Engineer: A tyrosine sits on a strand of our target, a bacterial DUF4241 domain-containing protein. We have a 66-residue minibinder to edit against it.

The target sequence is MNKKIQEKWKEGWLPGYDCITYGNGTITIANTYNVILTETNENKRYWFPLCDTTLEGLEKYDEDIWTECDIFHSAFEYENQKFVFGDGAMGNEGYIASTTLTGDLNWAIFFTFSNPIHKAEVIDHHLICYGDSGVIMIDIDLNNITQIKVTYQNI

The starting binder is SPDVIVEANDKGDADLIAQLIKDINDPEEVERLIAEYEEKLEEFGAESDELDILIDVLRERLAELQ

Folding the sequences together gives this model.
Amino acid sequence: MNKKIQEKWKEGWLPGYDCITYGNGTITIANTYNVILTETNENKRYWFPLCDTTLEGLEKYDEDIWTECDIFHSAFEYENQKFVFGDGAMGNEGYIASTTLTGDLNWAIFFTFSNPIHKAEVIDHHLICYGDSGVIMIDIDLNNITQIKVTYQNI
Amino acid sequence: SPDVIVEANDKGDADLIAQLIKDINDPEEVERLIAEYEEKLEEFGAESDELDILIDVLRERLAELQ
Repeated sequence: MNKKIQEKWKEGWLPGYDCITYGNGTITIANTYNVILTETNENKRYWFPLCDTTLEGLEKYDEDIWTECDIFHSAFEYENQKFVFGDGAMGNEGYIASTTLTGDLNWAIFFTFSNPIHKAEVIDHHLICYGDSGVIMIDIDLNNITQIKVTYQNI
Repeated sequence: SPDVIVEANDKGDADLIAQLIKDINDPEEVERLIAEYEEKLEEFGAESDELDILIDVLRERLAELQ
């Protein structure tokens, strides 16, 4: 359990990168690419883990990593945890997190591209969350949360 | 015109990630990351200047560790 991460989470702050922030102090930094296939006009986004670091490692290179999030927006319980989700500081940002029933952070995933996450549900061990009025669907494998798939739901 | 347009995220992460790579001390971890990035570039079917730069930084780090 990392004391600073837990204090920041309870005050409504997350690191403002595409990353997974664990309550123990580990941070998985991800890269994301938006790919547009010009022949079909298909829009795909890839999200993949790059490297693991710590809160101290991240702060070594950036003095101001923290972004304000609305942590009191939406939540539901699942298997002795709470999923909490909402918006970051900018209109294109969103997050989803898992906490204990008492509110301690298990992990949080911040998205610089999702818009606010306004809906989430668990289907067969996958946490499915939605941003941008449902246009952006994010599928998180709860058996391995680094396995994230992004799908654009559009007509 | 390219057949595919690839856009990296905007939030300063390329510079940060390049710095974090310099803190990796296990050459096997660096090799694994190189393989993962190269696999993703192949899967995209496109070139990414940002990923190419990060792979170069990883290869340089690997050389430092060997």

Analyst: Every structure and binding outcome here is a model's prediction, with nothing measured in an assay. The starting binder, our first reference, has no reliable docked position.

Engineer: How does p.Asn9Tyr + p.Asp13Leu + p.Asp23Tyr in the binder alter recognition?

Analyst: Predicted recognition worsens. These loop and first-helix edits trade small polar groups for greasier ones, but neither design docks convincingly, so contacts offer no explanation.

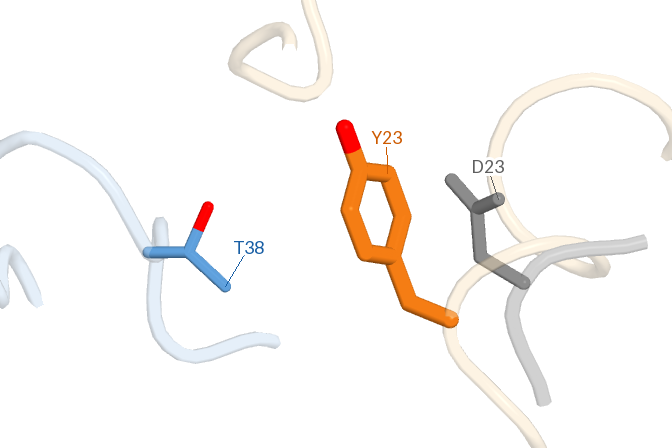
p.Asp23Tyr with target Thr38, showing the old side chain in gray, the new in orange and target residues in blue. Here and below, any dashes link polar atoms that lie close in one sampled model; the text counts only contacts that most of the models share.

Engineer: What does p.Lys11Pro + p.Leu20Phe + p.Phe44Leu do to the interaction?

Analyst: The modelled interaction is essentially unaltered. Stiffening the loop and exchanging hydrophobic side chains in the first two helices leaves the placement uncertain.

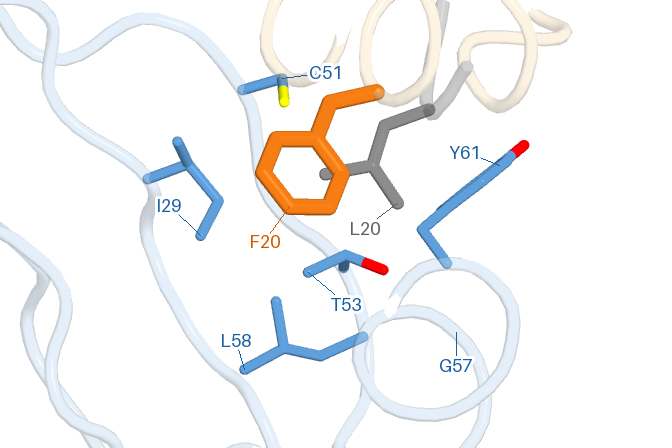
p.Leu20Phe with target Ile29, Cys51, Thr53, Leu58 and Tyr61.

Engineer: What affinity change is expected for p.Ile5Val + p.Ile17Leu + p.Leu54Ile?

Analyst: None to speak of. Contacts do appear: the binder's strand residue Val5 pairs backbones with target Ile36, its Leu17 rests against target Asn31 and Leu50, and its Ile54 grazes that asparagine. The starting design remains the reference.

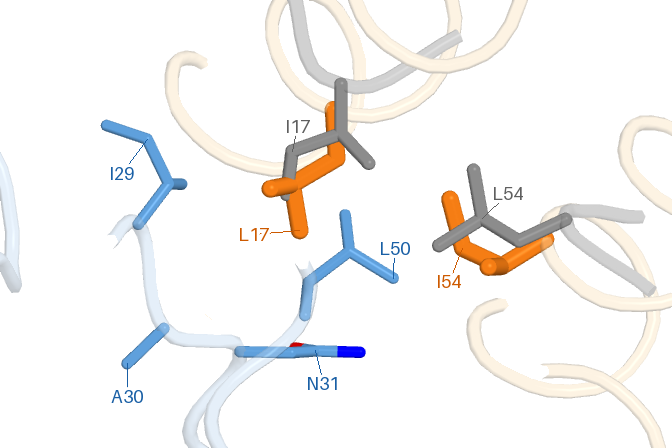
p.Ile17Leu + p.Leu54Ile with target Ile29, Asn31 and Leu50.

Engineer: How does p.Val4Ile + p.Asn9Gln + p.Lys40Tyr affect recognition?

Analyst: Predicted recognition improves greatly, and this becomes the reference. The binder now docks, with Ile4 against target Val35 and Gln9 hydrogen-bonded to target Asp18. Its second-helix Tyr40 covers target Phe48, Pro49 and Leu50 and bonds to the proline's backbone. A ring plausibly suits that nonpolar patch better than lysine, though the edits share the credit.

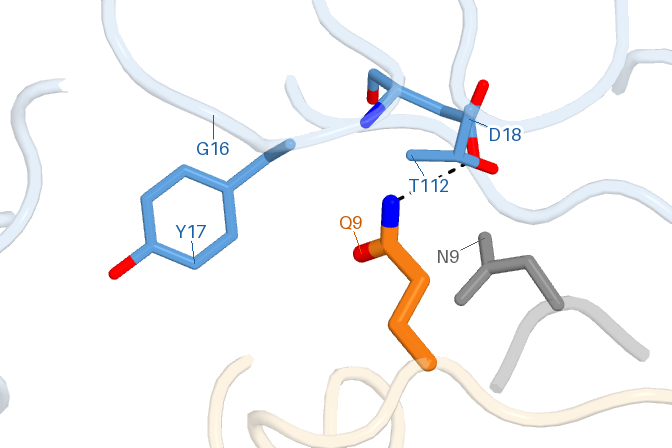
p.Asn9Gln with target Tyr17, Asp18 and Thr112.

Engineer: How does the interaction respond to p.Ile4Trp + p.Leu16Gln + p.Ser48Leu?

Analyst: It is predicted to weaken sharply, and reliable docking is lost. Binder Leu16, in the first helix, lies among target Tyr17, Leu58 and Tyr61 in the reference, a poor setting for a polar amide. Tryptophan might also crowd target Val35, while the replaced loop serine only brushes target Tyr33.

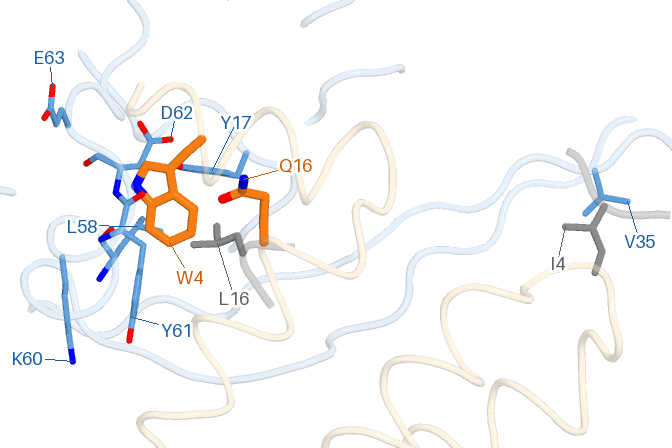
p.Ile4Trp + p.Leu16Gln with target Tyr17, Val35, Leu58 and Tyr61.

Engineer: What is the expected affinity change for p.Ile5Met + p.Ile17Trp + p.Asp23Glu?

Analyst: A large decrease, with no dependable placement. Tryptophan may not fit where binder Ile17 meets target Ile29 and Leu50. Lengthening binder Asp23 could also disturb its salt bridge to target Lys60 and hydrogen bond to Tyr61. Binder Ile5 makes only glancing contact beforehand.

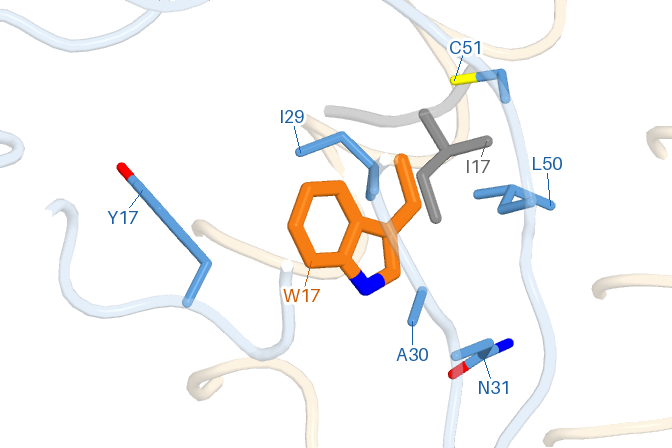
p.Ile17Trp with target Tyr17, Ile29, Leu50 and Cys51.

Engineer: What happens to recognition with p.Leu16Arg + p.Glu43Gln?

Analyst: It becomes far worse in the model, and docking is again uncertain. Arginine brings charge to the hydrophobic seat of binder Leu16, a likely penalty. Neutralising binder Glu43 also removes its salt bridge to target Lys149, so the cause is not isolated.

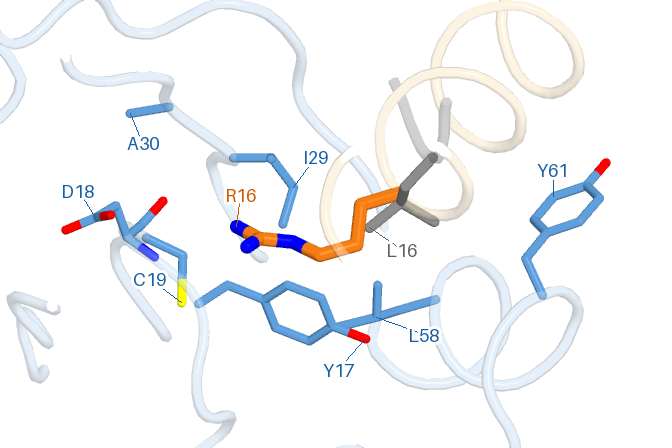
p.Leu16Arg with target Tyr17, Ile29, Leu58 and Tyr61.

Engineer: How does p.Ile17Val + p.Glu36Arg alter the interaction?

Analyst: The predicted interaction is enhanced, making this the reference. Binder Val17 keeps target Leu50 and exchanges Ile29 for Cys51, perhaps letting the first helix settle more comfortably. Binder Arg36 just skims target Pro49 and Leu50, where glutamate skims only the proline. Either edit could contribute.

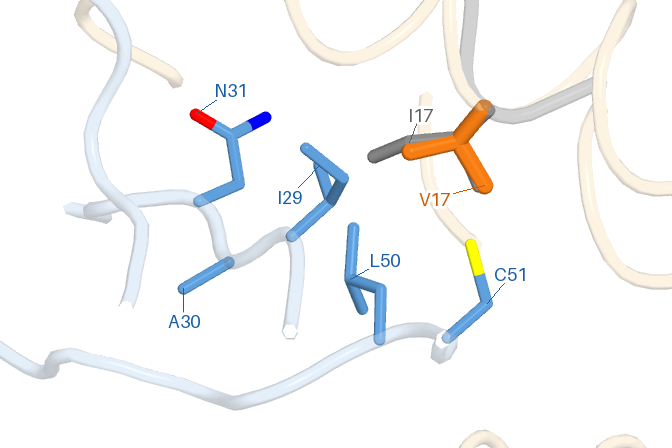
p.Ile17Val with target Ile29, Leu50 and Cys51.

Engineer: What should we expect of affinity with p.Asp3Gly + p.Ala8Pro + p.Asp13Met?

Analyst: A large predicted increase, and all three carry forward. The old aspartates lie near target Glu39 and Asp18 respectively, so removing them probably relieves repulsion. Binder Gly3 keeps the backbone bonds to target Thr38, and Pro8 presses on target Tyr33, which alanine hardly reaches. Binder Met13 nestles against target Tyr17, Ile29 and Asn31, while Asp10 gains a backbone bond to that asparagine. Some packing by binder Ile4 and Tyr40 is lost.

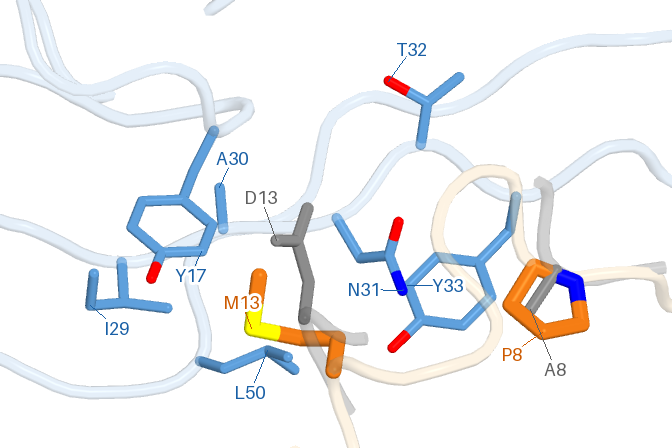
p.Asp13Met + p.Ala8Pro with target Tyr17, Ile29, Asn31 and Tyr33.

Engineer: How does p.Glu7Tyr + p.Leu20Met + p.Phe44Leu change recognition?

Analyst: Predicted recognition worsens greatly. Binder position 7 loses its backbone pairing with target Asn34, and binder residues 8 to 10 lose contacts too, suggesting a displaced strand. Binder Met20 trades target Cys51 for Ile29 and Leu58, while the smaller Leu44 no longer reaches target Val35.

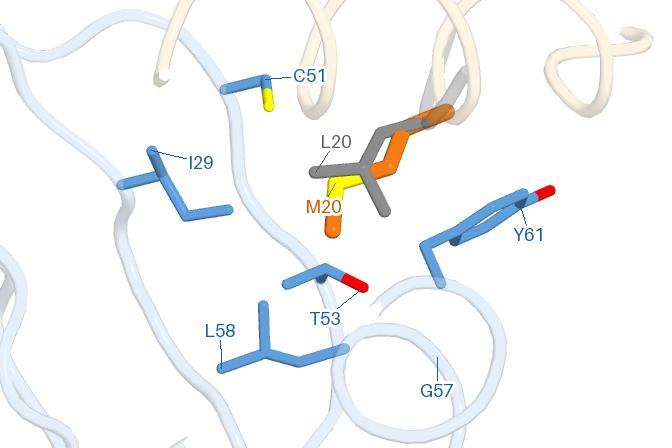
p.Leu20Met with target Ile29, Cys51, Thr53, Leu58 and Tyr61.

Engineer: What does p.Tyr37Val + p.Phe44Trp do to the interaction?

Analyst: It is strongly diminished in the prediction. Valine cannot make binder Tyr37's hydrogen bond to the backbone of target Leu50, and touches Phe48 instead. Binder Trp44 keeps target Tyr33, Val35 and Tyr46 but loses Phe48. Binder Tyr40 and Glu43 also lose contacts, so the second helix probably shifts.

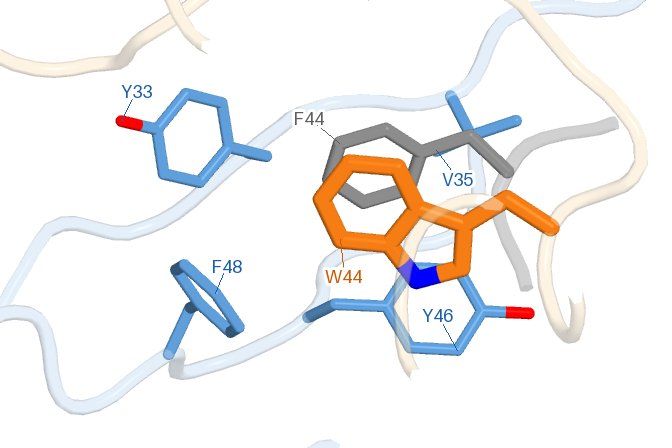
p.Phe44Trp with target Tyr33, Val35, Tyr46 and Phe48.

Engineer: What affinity change is expected for p.Glu7Asn + p.Leu16Glu + p.Glu50Lys?

Analyst: A steep decrease, with no trustworthy docking. Another polar replacement for binder Leu16 accompanies a collapse, suggesting that target Tyr17 and Leu58 want a hydrophobic partner. However, the step also alters the pairing strand and reverses the charge of binder Glu50, which hydrogen-bonds to target Asn31 and Tyr33 from the third helix.

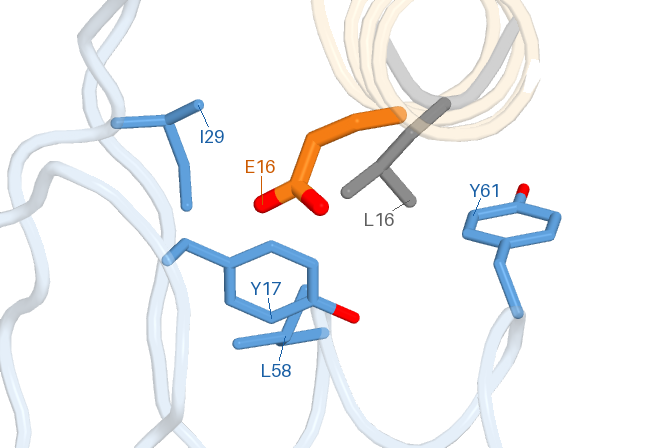
p.Leu16Glu with target Tyr17, Ile29, Leu58 and Tyr61.

Engineer: How does recognition fare with p.Gln9Asn + p.Arg36Gln + p.Glu50Asp?

Analyst: It worsens in the model. Binder Gln9 pairs backbones with target Thr32 and leans on Phe113, whereas asparagine holds no lasting contact. Binder Asp50 keeps target Tyr33 but loses Asn31, and Gln36 stays marginal. Shorter reach at positions 9 and 50 may be the cost.

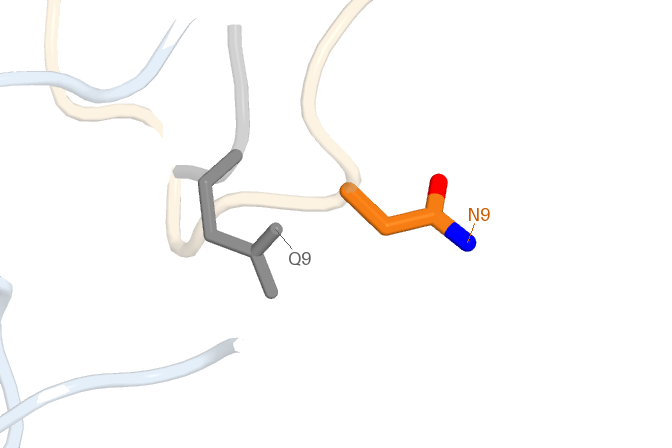
p.Gln9Asn, with no target residue near enough to draw.

Engineer: How does p.Glu7Ile + p.Ile53Met alter the interaction?

Analyst: The predicted interaction is about the same, so the reference stays. Binder Ile7 preserves the pairing with target Asn34, which uses backbone atoms and evidently does not require glutamate. Binder position 53 makes no persistent contact either way.

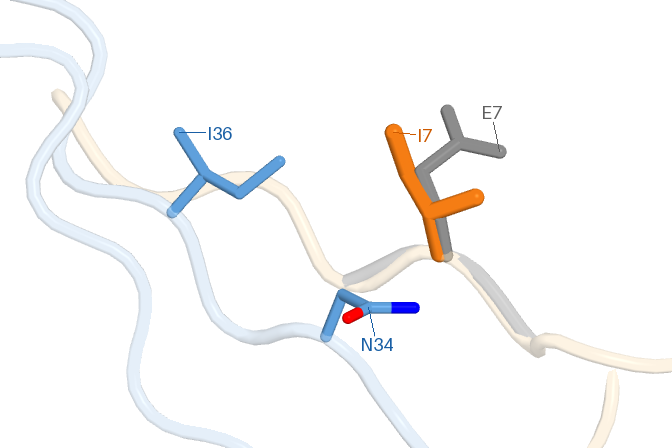
p.Glu7Ile with target Asn34 and Ile36.

Engineer: What is the expected affinity change for p.Ile4Phe + p.Tyr40His + p.Glu50Lys?

Analyst: A large decrease. Binder Phe4 adds target Val35 to its contact with Leu37, but His40 retains only target Phe48, and Lys50 abandons target Asn31 and Tyr33. Binder Val6, Pro8 and Gln9 lose contacts as well. The extra packing apparently cannot offset these losses.

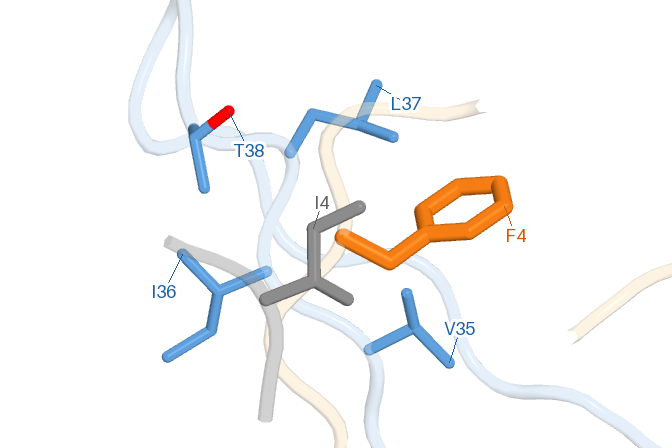
p.Ile4Phe with target Val35, Ile36 and Leu37.

Engineer: How does p.Val6Glu + p.Gln19Glu affect recognition?

Analyst: Predicted recognition falls sharply. Binder Val6 packs against target Tyr33 and Val35, whereas glutamate bonds to Asn34, taking over position 7's backbone partner. Binder Pro8 and Gln9 lose contacts, suggesting the strand slips out of register. Binder position 19 stays against target Tyr61.

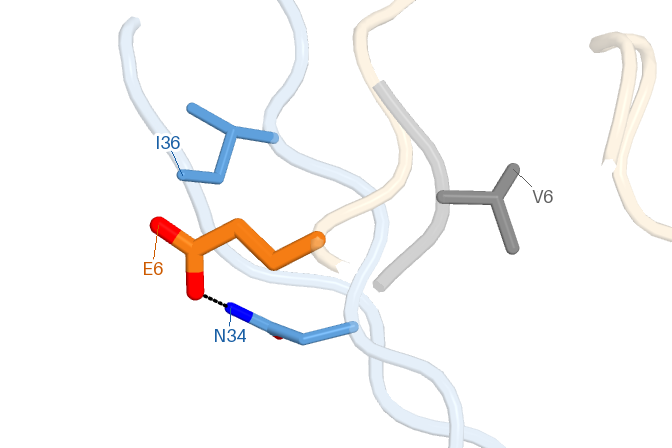
p.Val6Glu with target Asn34 and Ile36.

Engineer: How does the interaction respond to p.Gln9Met + p.Arg36Ile + p.Tyr40Phe?

Analyst: It is greatly diminished in the model. Binder Met9 leaves target Thr32 and Phe113 for Asn31 and Leu50, and neighbouring binder residues lose contacts. Binder Ile36 and Phe40 both meet target Phe48, and the bond to Pro49 disappears. The added hydrophobicity may favor a poorer arrangement.

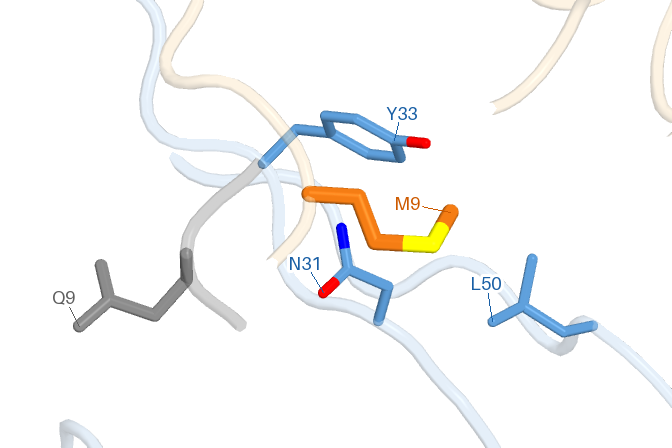
p.Gln9Met with target Asn31, Tyr33 and Leu50.

Engineer: What affinity change is expected for p.Tyr40Phe + p.Glu43Ile + p.Glu50Gln?

Analyst: Hardly any, and the reference stays. Binder Phe40 loses the bond to target Pro49 but packs against Tyr33, Tyr46 and Phe48, while Ile43 gives up glutamate's contact with the latter two. Binder Gln50 keeps the bonds to target Asn31 and Tyr33. Position 40's hydroxyl and position 50's charge thus seem dispensable, at least in this combination.

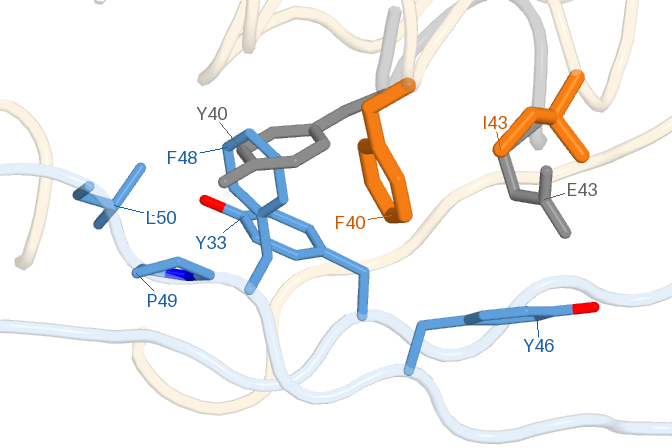
p.Tyr40Phe + p.Glu43Ile with target Tyr33, Tyr46, Phe48 and Pro49.

Engineer: How does p.Glu43Tyr + p.Ser48Lys + p.Glu50Asp alter recognition?

Analyst: Predicted recognition worsens. Binder Tyr43 retains target Tyr46 but loses Phe48, and neither Lys48 nor Asp50 stays in touch with the target. Aspartate again seems too short to span target Asn31 and Tyr33, though it is never tested alone.

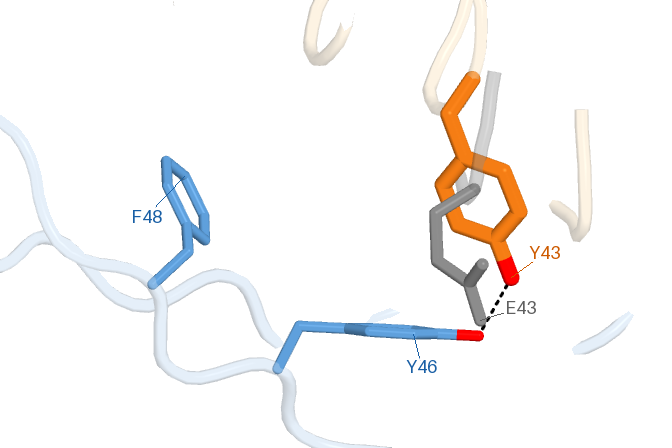
p.Glu43Tyr with target Tyr46 and Phe48.

Engineer: Which design comes out best, and what does this target want?

Analyst: The best carries p.Asp3Gly + p.Val4Ile + p.Ala8Pro + p.Asn9Gln + p.Asp13Met + p.Ile17Val + p.Glu36Arg + p.Lys40Tyr. It is predicted to bind far better than the start, with a confidently modelled interface.

Its sequence is SPGIIVEPQDKGMADLVAQLIKDINDPEEVERLIARYEEYLEEFGAESDELDILIDVLRERLAELQ

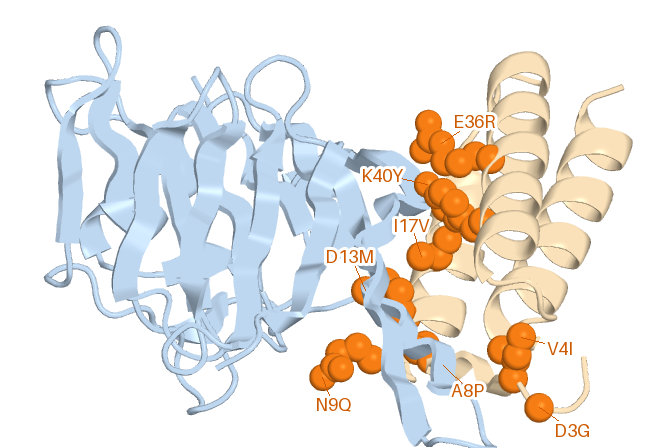
The final complex, with the target pale blue, the binder pale orange and side chains differing from the start as orange spheres.

Analyst: The predictions favor a binder strand spanning positions 3 to 9, paired with target Thr38, Ile36, Asn34 and Thr32. Binder Val6 and Pro8 supply nonpolar packing on target Tyr33, and Gln9 reaches Phe113.

On the binder's first helix, they favor Met13, Leu16, a compact Val17 and Leu20 against the surface formed by target Tyr17, Ile29, Leu50, Cys51, Leu58 and Tyr61, with binder Asp23 meeting target Lys60. On the second, they favor Tyr37 beside target Leu50, tyrosine or phenylalanine at 40, and Phe44 among target Tyr33, Val35, Tyr46 and Phe48. Binder position 50 suits glutamate or glutamine, long enough to bond to target Asn31 and Tyr33.

Because edits come in groups, the cautions are inferences: avoid polar side chains at binder positions 6 and 16, tryptophan at 4, 17 and 44, aspartate or lysine at 50, and acids beside target Asp18 and Glu39.